The starting design was a helical minibinder of 92 residues, set against the RCK C-terminal domain of BT_1229, an uncharacterized transporter from Bacteroides thetaiotaomicron.

Target sequence: KEDIDWNAIDSELISQRIVVTRPELNGKKLGSLRLRNHYGINISRVYRSGVQLLATPELILQLGDRLTVVGEAAAIQNVEKVLGN

Starting binder: SELESREELNKKIAEIAQIVFDAMIEFLKENPHPTKKELHKAVKEKIKEAVENSPYGFSTKSFKYIKVPVFAKMLEFVEGNGRDDLKYLLFN

Structure prediction before any mutation:
């Protein structure tokens, strides 16, 4: 049994848009990347050719998709490497 | 001895994050122009209340992950409702 450190909740979060540029991600389900589990981030929006798509686990990624990601800055840097930049 | 898998933890986190987001929407109805300090304090208090009222045992590591989906839901809300003022307060 562990006391919760409520001060840990005060870490600052940022939002950043990341473009899917790695070719191997084209055609993969967003959920298959397990970004939340591996990096502790959440995706708020996905944009494709100016159209907003729902960021569901079943979304099939395409090169050029723009993902709006929320999380700690260090976590987002790691996700950038996975997605391509 | 609780069963802890990434999928079960994510389901618990998502449930709590939804409860917190709904409470934040009610907060914003009553306080449509909060200061940054008031907004972040409200998020923290809603998370604490939701966790304390839940049947789940969250560790300190799991707890910080609740804030992330709450902020993601709030970002979607503020962008959808033209509240760039709130977006600024959330992330700056």
């Amino acid at each position: 049994k562990e006391d919760i450190d409520w001060n840990a909740i005060d870490s600052e979060l940022i939002s950043q848009r990341i473009v899917v540029t790695r070719p191997e991600l084209n055609g993969k389900k967003l959920g298959s990347l397990r970004l939340r589990n591996h990096y502790g981030i959440n995706i708020s929006r996905v944009y494709r050719s100016g159209v907003q798509l729902l960021a569901t686990p079943e979304l099939i990624l395409q090169l050029g998709d723009r993902l709006t990601v929320v999380g700690e800055a260090a976590a987002i840097q790691n996700v950038e490497k996975v997605l391509g930049n | 001895s609780e069963l802890e898998s990434r999928e079960e933890l994510n389901k618990k986190i998502a449930e709590i994050a939804q409860i917190v987001f709904d409470a934040m929407i009610e907060f914003l109805k009553e306080n449509p122009h909060p200061t940054k300090k008031e907004l972040h304090k409200a998020v923290k208090e809603k998370i604490k209340e939701a966790v304390e009222n839940s049947p789940y045992g969250f560790s300190t590591k799991s707890f910080k992950y609740i804030k992330v989906p709450v902020f993601a839901k709030m970002l979607e809300f503020v962008e959808g409702n033209g509240r760039d003022d709130l977006k600024y307060l959330l992330f700056n």

The binder's third helix made most of the contacts, running from the target's Ile4 past Leu13 to the strand bearing Asn42, Ser44 and Arg45. Helix 1 lay beside target Arg36 and Asn37, helix 2 covered target Trp6, and helix 4 contributed Phe91. All structures and effects on binding here were computed by a predictive model, not measured.

## Position 63

The first variant changed phenylalanine 63 to valine in helix 3, where the ring had rested against target Ile4, Trp6 and Ile9. Versus the starting design, it was predicted to bind better, and it became the baseline. Valine kept the Ile4 and Trp6 contacts, while binder Thr60 gained a hydrogen bond to the backbone of target Asp5. The smaller side chain may have let this end of the helix settle closer.

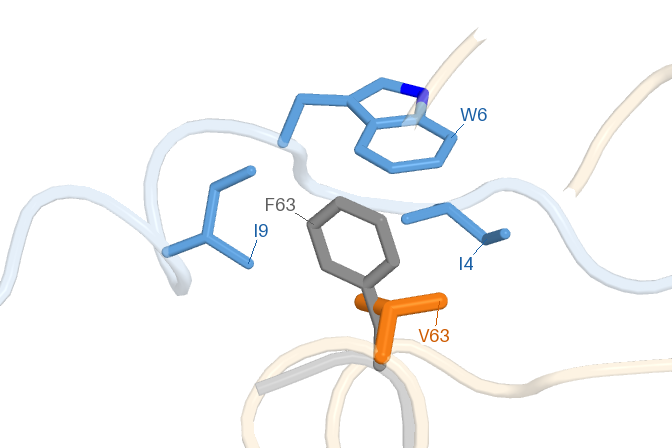
Binder phenylalanine 63 (gray) to valine (orange), with target Ile4, Trp6 and Ile9 in blue. These views use one predicted model apiece and draw its polar contacts as dashes; the text counts only contacts that most of the models share.

## Positions 44 and 52

In helix 2, lysine 44 to histidine came with glutamate 52 to asparagine. The lysine had touched target Trp6 and Ile9 and formed a salt bridge with Asp10; the glutamate only grazed Trp6. Predicted binding persisted essentially unchanged, and the baseline stood. His44 lost the salt bridge but hydrogen-bonded to the target's Ile9 backbone, perhaps an even trade.

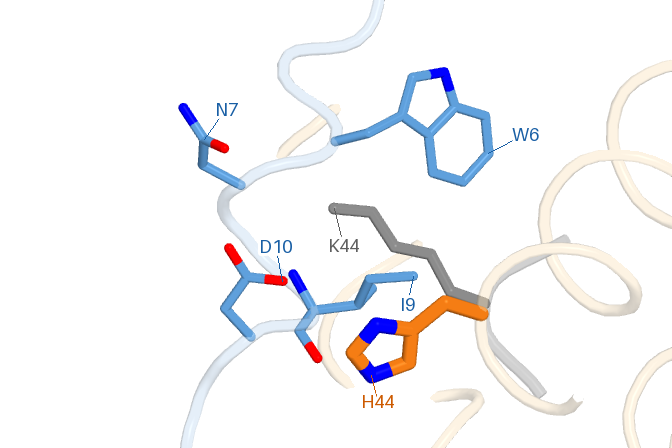
Lysine 44 to histidine, beside target Trp6, Ile9 and Asp10.

## Position 14

Alanine 14 to aspartate altered a helix 1 residue that had just brushed target Arg36. Of the two designs, the better predicted binder was the variant, which was carried forward. Asp14 formed a salt bridge with Arg36, the likely source of the gain, although binder Lys64 and Val68 also picked up contacts with target Ala8 and Val70, respectively.

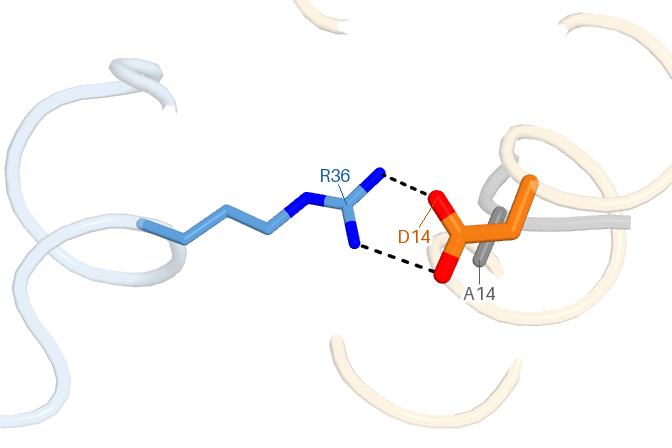
Alanine 14 to aspartate, beside target Arg36.

## Position 71

Phenylalanine 71 to tyrosine added a hydroxyl to a helix 3 ring lying against target Leu13. The mutation greatly weakened predicted binding and was dropped. Tyrosine also reached target Ile14 and Val70, but the binder moved, and helix 1 lost contacts with target Arg34, Arg36 and Asn37. This nonpolar patch probably could not take the longer, polar ring in the original orientation.

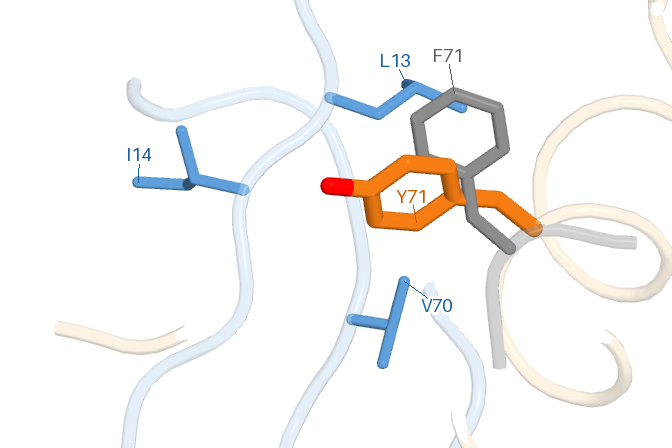
Phenylalanine 71 to tyrosine, with target Leu13, Ile14 and Val70.

## Position 68

Valine 68 to serine changed the middle of helix 3, where valine had nestled among target Leu13, Ile41, Asn42 and Val70. Modelled binding trailed far behind the baseline, so valine stayed. Serine offered only a hydrogen bond to Asn42, apparently poor compensation for the lost hydrophobic packing.

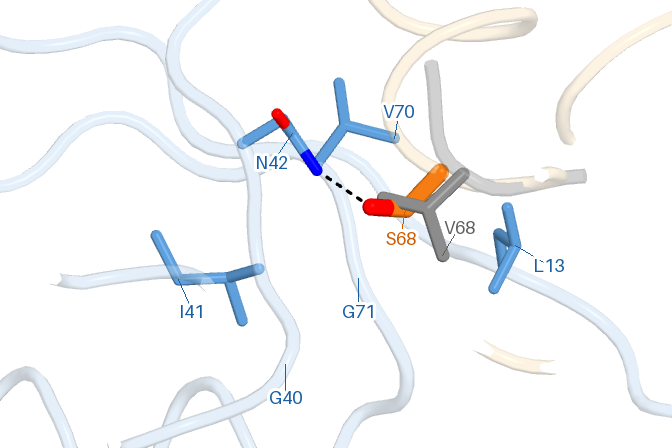
Valine 68 to serine, among target Leu13, Ile41, Asn42 and Val70.

## Position 75

Further along helix 3, leucine 75 to phenylalanine replaced a side chain that leaned on target Ser44. Given this mutation, the model expected diminished binding, and leucine was retained. The ring met target Thr68 instead, suggesting that it was too bulky for the leucine's place over the strand.

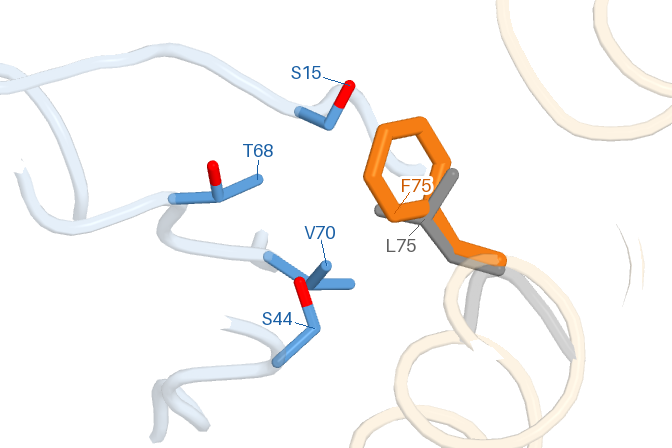
Leucine 75 to phenylalanine, near target Ser15, Ser44, Thr68 and Val70.

## Position 14 again

Aspartate 14 to glutamate lengthened the acid paired with target Arg36. Versus the baseline, this variant was predicted to bind far worse, and it was set aside. The salt bridge survived, while binder Arg6 lost contact with target Asn37. The extra methylene may have nudged helix 1, but the contacts hardly explained so large a drop.

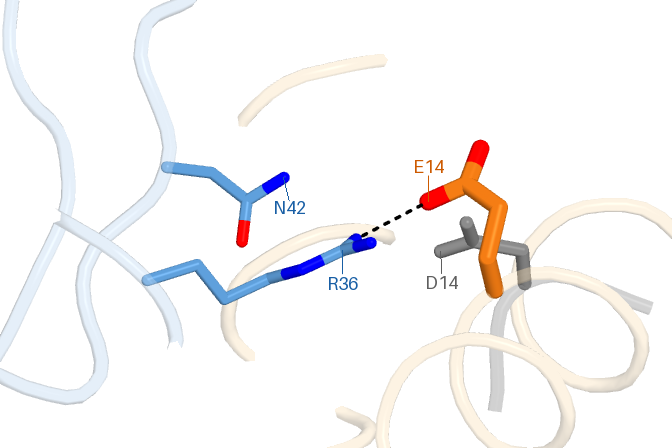
Aspartate 14 to glutamate, with target Arg36 and Asn42.

## Position 10

Asparagine 10 to leucine replaced a helix 1 amide that had touched target Arg36 and hydrogen-bonded to Asn37. In the prediction, binding stayed about the same, leaving the baseline in place. Leucine lay against both target residues, so its packing may have offset the missing hydrogen bond.

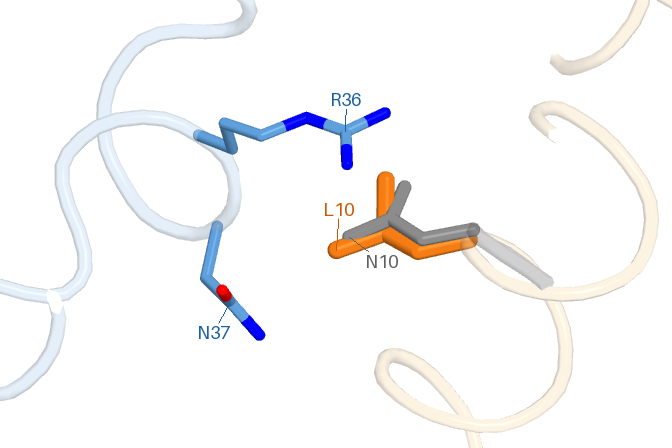
Asparagine 10 to leucine, beside target Arg36 and Asn37.

## Position 71 again

Phenylalanine 71 to isoleucine swapped the ring on target Leu13 for a branched aliphatic chain. Of the two, the baseline was the better predicted binder and was kept. Isoleucine touched target Leu13 and Val70, but binder Lys67 lost its hydrogen bond to the target's Ser11 backbone. Taken with the tyrosine result, this suggested that the site suited phenylalanine's shape as well as its nonpolar character.

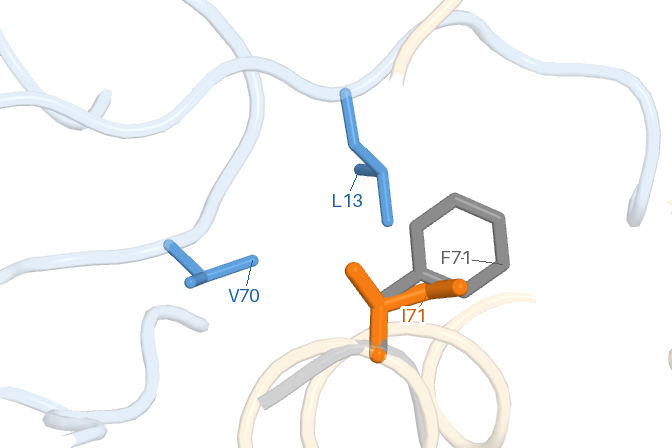
Phenylalanine 71 to isoleucine, with target Leu13 and Val70.

## Positions 65 and 69

Tyrosine 65 to tryptophan and proline 69 to alanine came together in helix 3, where the old residues had contacted target Gly40 and Asn42, respectively. The pair improved predicted binding and entered the baseline. Trp65 spread across target Arg36, Asn37 and Gly40, while Ala69 only skimmed Arg36 and Asn42. Among other rearrangements, binder Ile13 met target Arg36. The broad indole may have covered more surface, and removing proline may have regularized the helix, but neither mutation was tested alone.

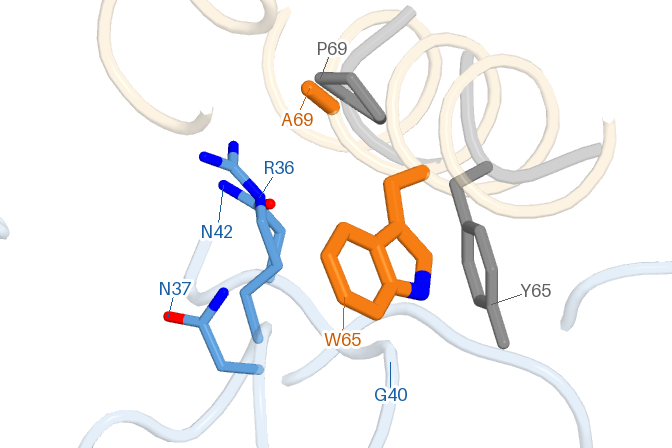
Tyrosine 65 to tryptophan and proline 69 to alanine, with target Arg36, Asn37, Gly40 and Asn42.

## Positions 7 and 69

Glutamate 7 to aspartate, in helix 1, accompanied alanine 69 to lysine. Both old residues had made glancing contacts, the glutamate with target Arg34 and the alanine with Arg36 and Asn42. Computed binding fell far short of the baseline, and the pair was discarded. Neither new residue engaged the target consistently, and binder Asn10 and Ile13 lost their hold around target Arg36 and Asn37. A lysine near Arg36 could have caused crowding or repulsion, though this variant alone could not assign blame.

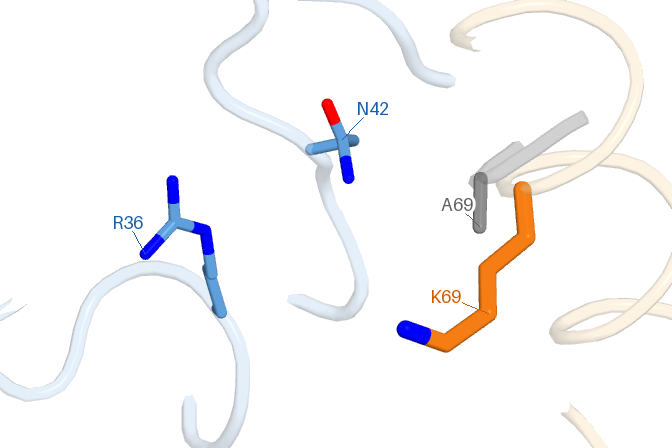
Alanine 69 to lysine, near target Arg36 and Asn42.

## Position 76

Glutamate 76 to glutamine neutralized a helix 3 residue that lay against target Arg45 and made a backbone hydrogen bond with Ser44. The model expected essentially unaltered binding, so glutamate remained. Gln76 made backbone hydrogen bonds with both target residues, suggesting that the charge here mattered little.

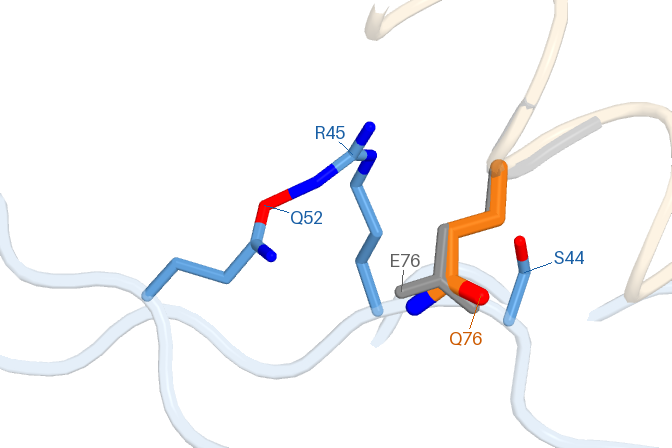
Glutamate 76 to glutamine, with target Ser44, Arg45 and Gln52.

## Position 7

Glutamate 7 to aspartate then came alone, at the fringe contact with target Arg34. It was predicted to bind about as well as the baseline and was not adopted. Asp7 formed a salt bridge with Arg34, perhaps too exposed to add much. This pointed to Lys69 as the main liability in the earlier pair.

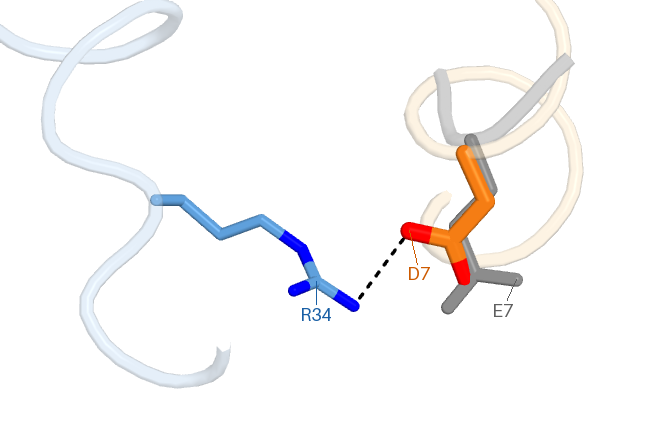
Glutamate 7 to aspartate, beside target Arg34.

## Positions 69 and 75

Alanine 69 to asparagine was combined with leucine 75 to asparagine. The alanine had sat lightly by target Arg36 and Asn42, and the leucine against Ser44. Predicted binding deteriorated sharply, and neither mutation was kept. Asn69 hydrogen-bonded to target Asn42, and Asn75 to target Ser15 and Ser44, yet binder Asn10, Ile13 and Trp65 all lost contacts with target Arg36. The new bonds probably could not repay that loss and the cost of stripping water from the amides, though each mutation's share was unresolved.

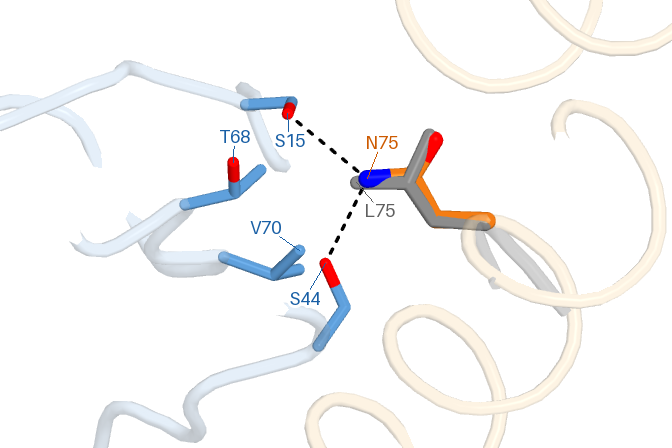
Leucine 75 to asparagine, near target Ser15, Ser44, Thr68 and Val70.

## Positions 60 and 65

Threonine 60 to arginine and tryptophan 65 to lysine added positive charge to helix 3. The threonine had bonded to the target's Asp5 backbone, and the tryptophan had covered Arg36, Asn37 and Gly40. The better predicted binder was by far the baseline, which stood. The model could not place the variant reliably, so there were no contacts to interpret. Loss of either original interaction, or repulsion from target Arg36, might have contributed.

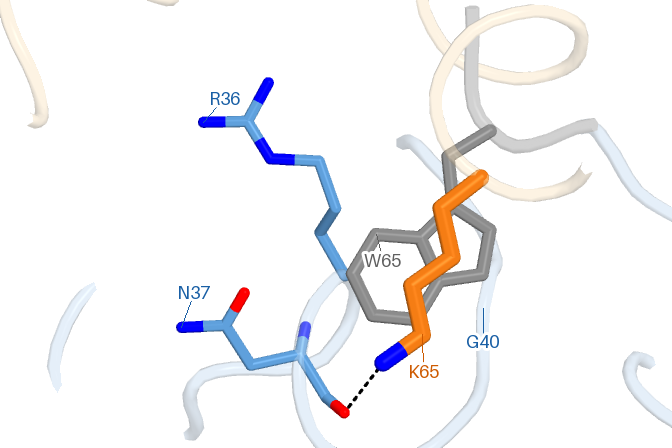
Tryptophan 65 to lysine, with target Arg36, Asn37 and Gly40.

## Positions 43 and 65

Valine 43 to alanine, at a helix 2 site with no lasting contact to the target, came with tryptophan 65 to glutamine, over target Arg36, Asn37 and Gly40. Together they severely weakened modelled binding and were dropped. Gln65 hydrogen-bonded to the target's Arg36 backbone, but the binder sat differently and its Asn10 and Ile13 contacts fell away. Losing the indole was a plausible cause, although Ala43 might also have loosened the binder's own fold.

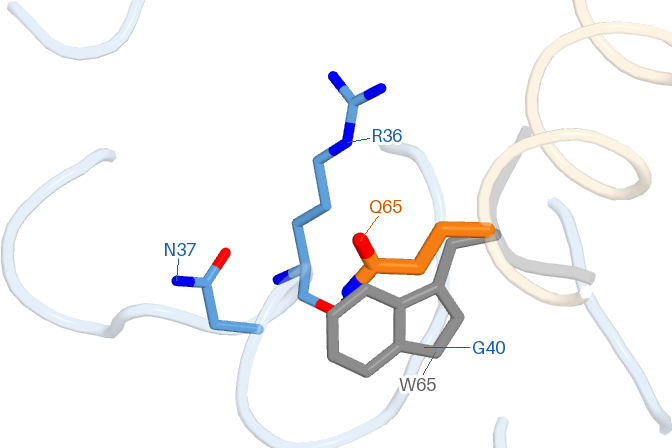
Tryptophan 65 to glutamine, with target Arg36, Asn37 and Gly40.

## Positions 64 and 79

Lysine 64 to tyrosine and glutamate 79 to tryptophan put aromatics toward opposite ends of helix 3. The lysine had touched target Ile9 and paired with Glu72, while the glutamate had paired with target Arg45. Expected binding lagged far behind the baseline, which was retained. No trustworthy arrangement of the complex emerged. Trading complementary charges for bulky rings may have been responsible, at either site or both.

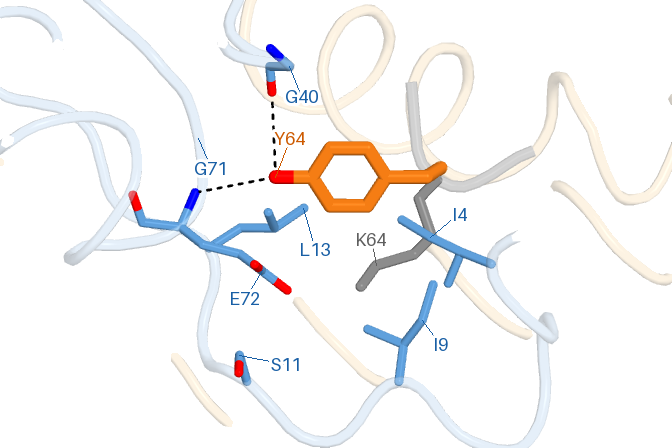
Lysine 64 to tyrosine, with target residues including Ile9, Leu13 and Glu72.

## Position 48

Lysine 48 to methionine removed the charge from a helix 2 side chain resting on target Trp6. Given this mutation, the model expected much the same binding, and the baseline held. Methionine also lay on Trp6, and contacts added elsewhere brought no clear benefit. The ring probably needed only a flexible nonpolar stretch, which either residue could supply.

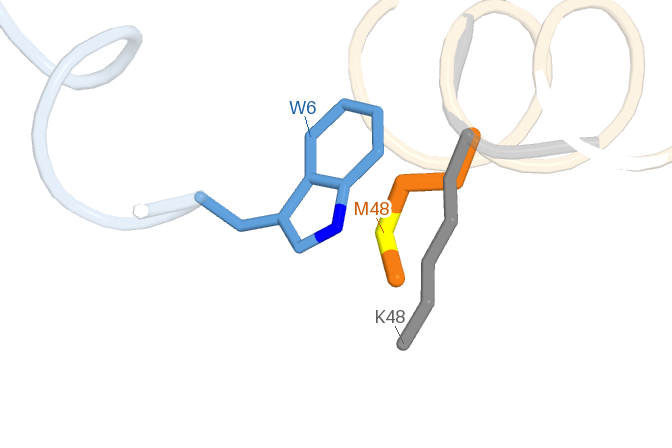
Lysine 48 to methionine, beside target Trp6.

## The best design and what the target favored

The best design carried phenylalanine 63 to valine, alanine 14 to aspartate, tyrosine 65 to tryptophan and proline 69 to alanine. It was predicted to bind far better than the start, with a confidently modelled interface.

Final binder: SELESREELNKKIDEIAQIVFDAMIEFLKENPHPTKKELHKAVKEKIKEAVENSPYGFSTKSVKWIKVAVFAKMLEFVEGNGRDDLKYLLFN

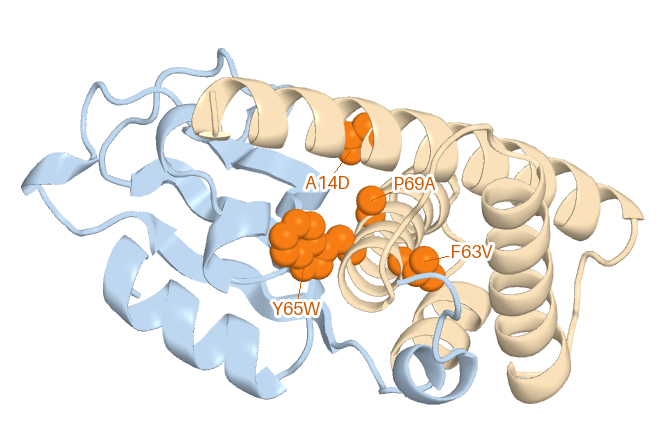
The whole final complex, with the target pale blue, the binder pale orange and side chains that differ from the start as orange spheres.

The predictions favored a closely fitted nonpolar center on helix 3: Val68 and Phe71 against target Leu13, and Leu75 over target Ser44. Binder Ala72 and Phe91 adjoined this patch and Lys67 bonded to the target backbone, though none was varied. Around target Arg36, the preferred binder had a short acid at 14 and the combination of a broad aromatic at 65 with a small residue at 69. Near target Trp6, valine was favored over phenylalanine at binder position 63. Binder Lys64 and Glu79, opposite target Glu72 and Arg45, seemed worth preserving, although they were only changed together.

Binder positions 7, 10, 44, 48, 52 and 76 tolerated the substitutions tried. The predictions argued against a small polar residue at 68, tyrosine or isoleucine at 71, a ring at 75, a longer acid at 14 and, less certainly, flexible polar side chains at 65 or 69. Above all, they favored keeping the hydrophobic center and the packing around target Arg36 intact over adding hydrogen bonds at their expense.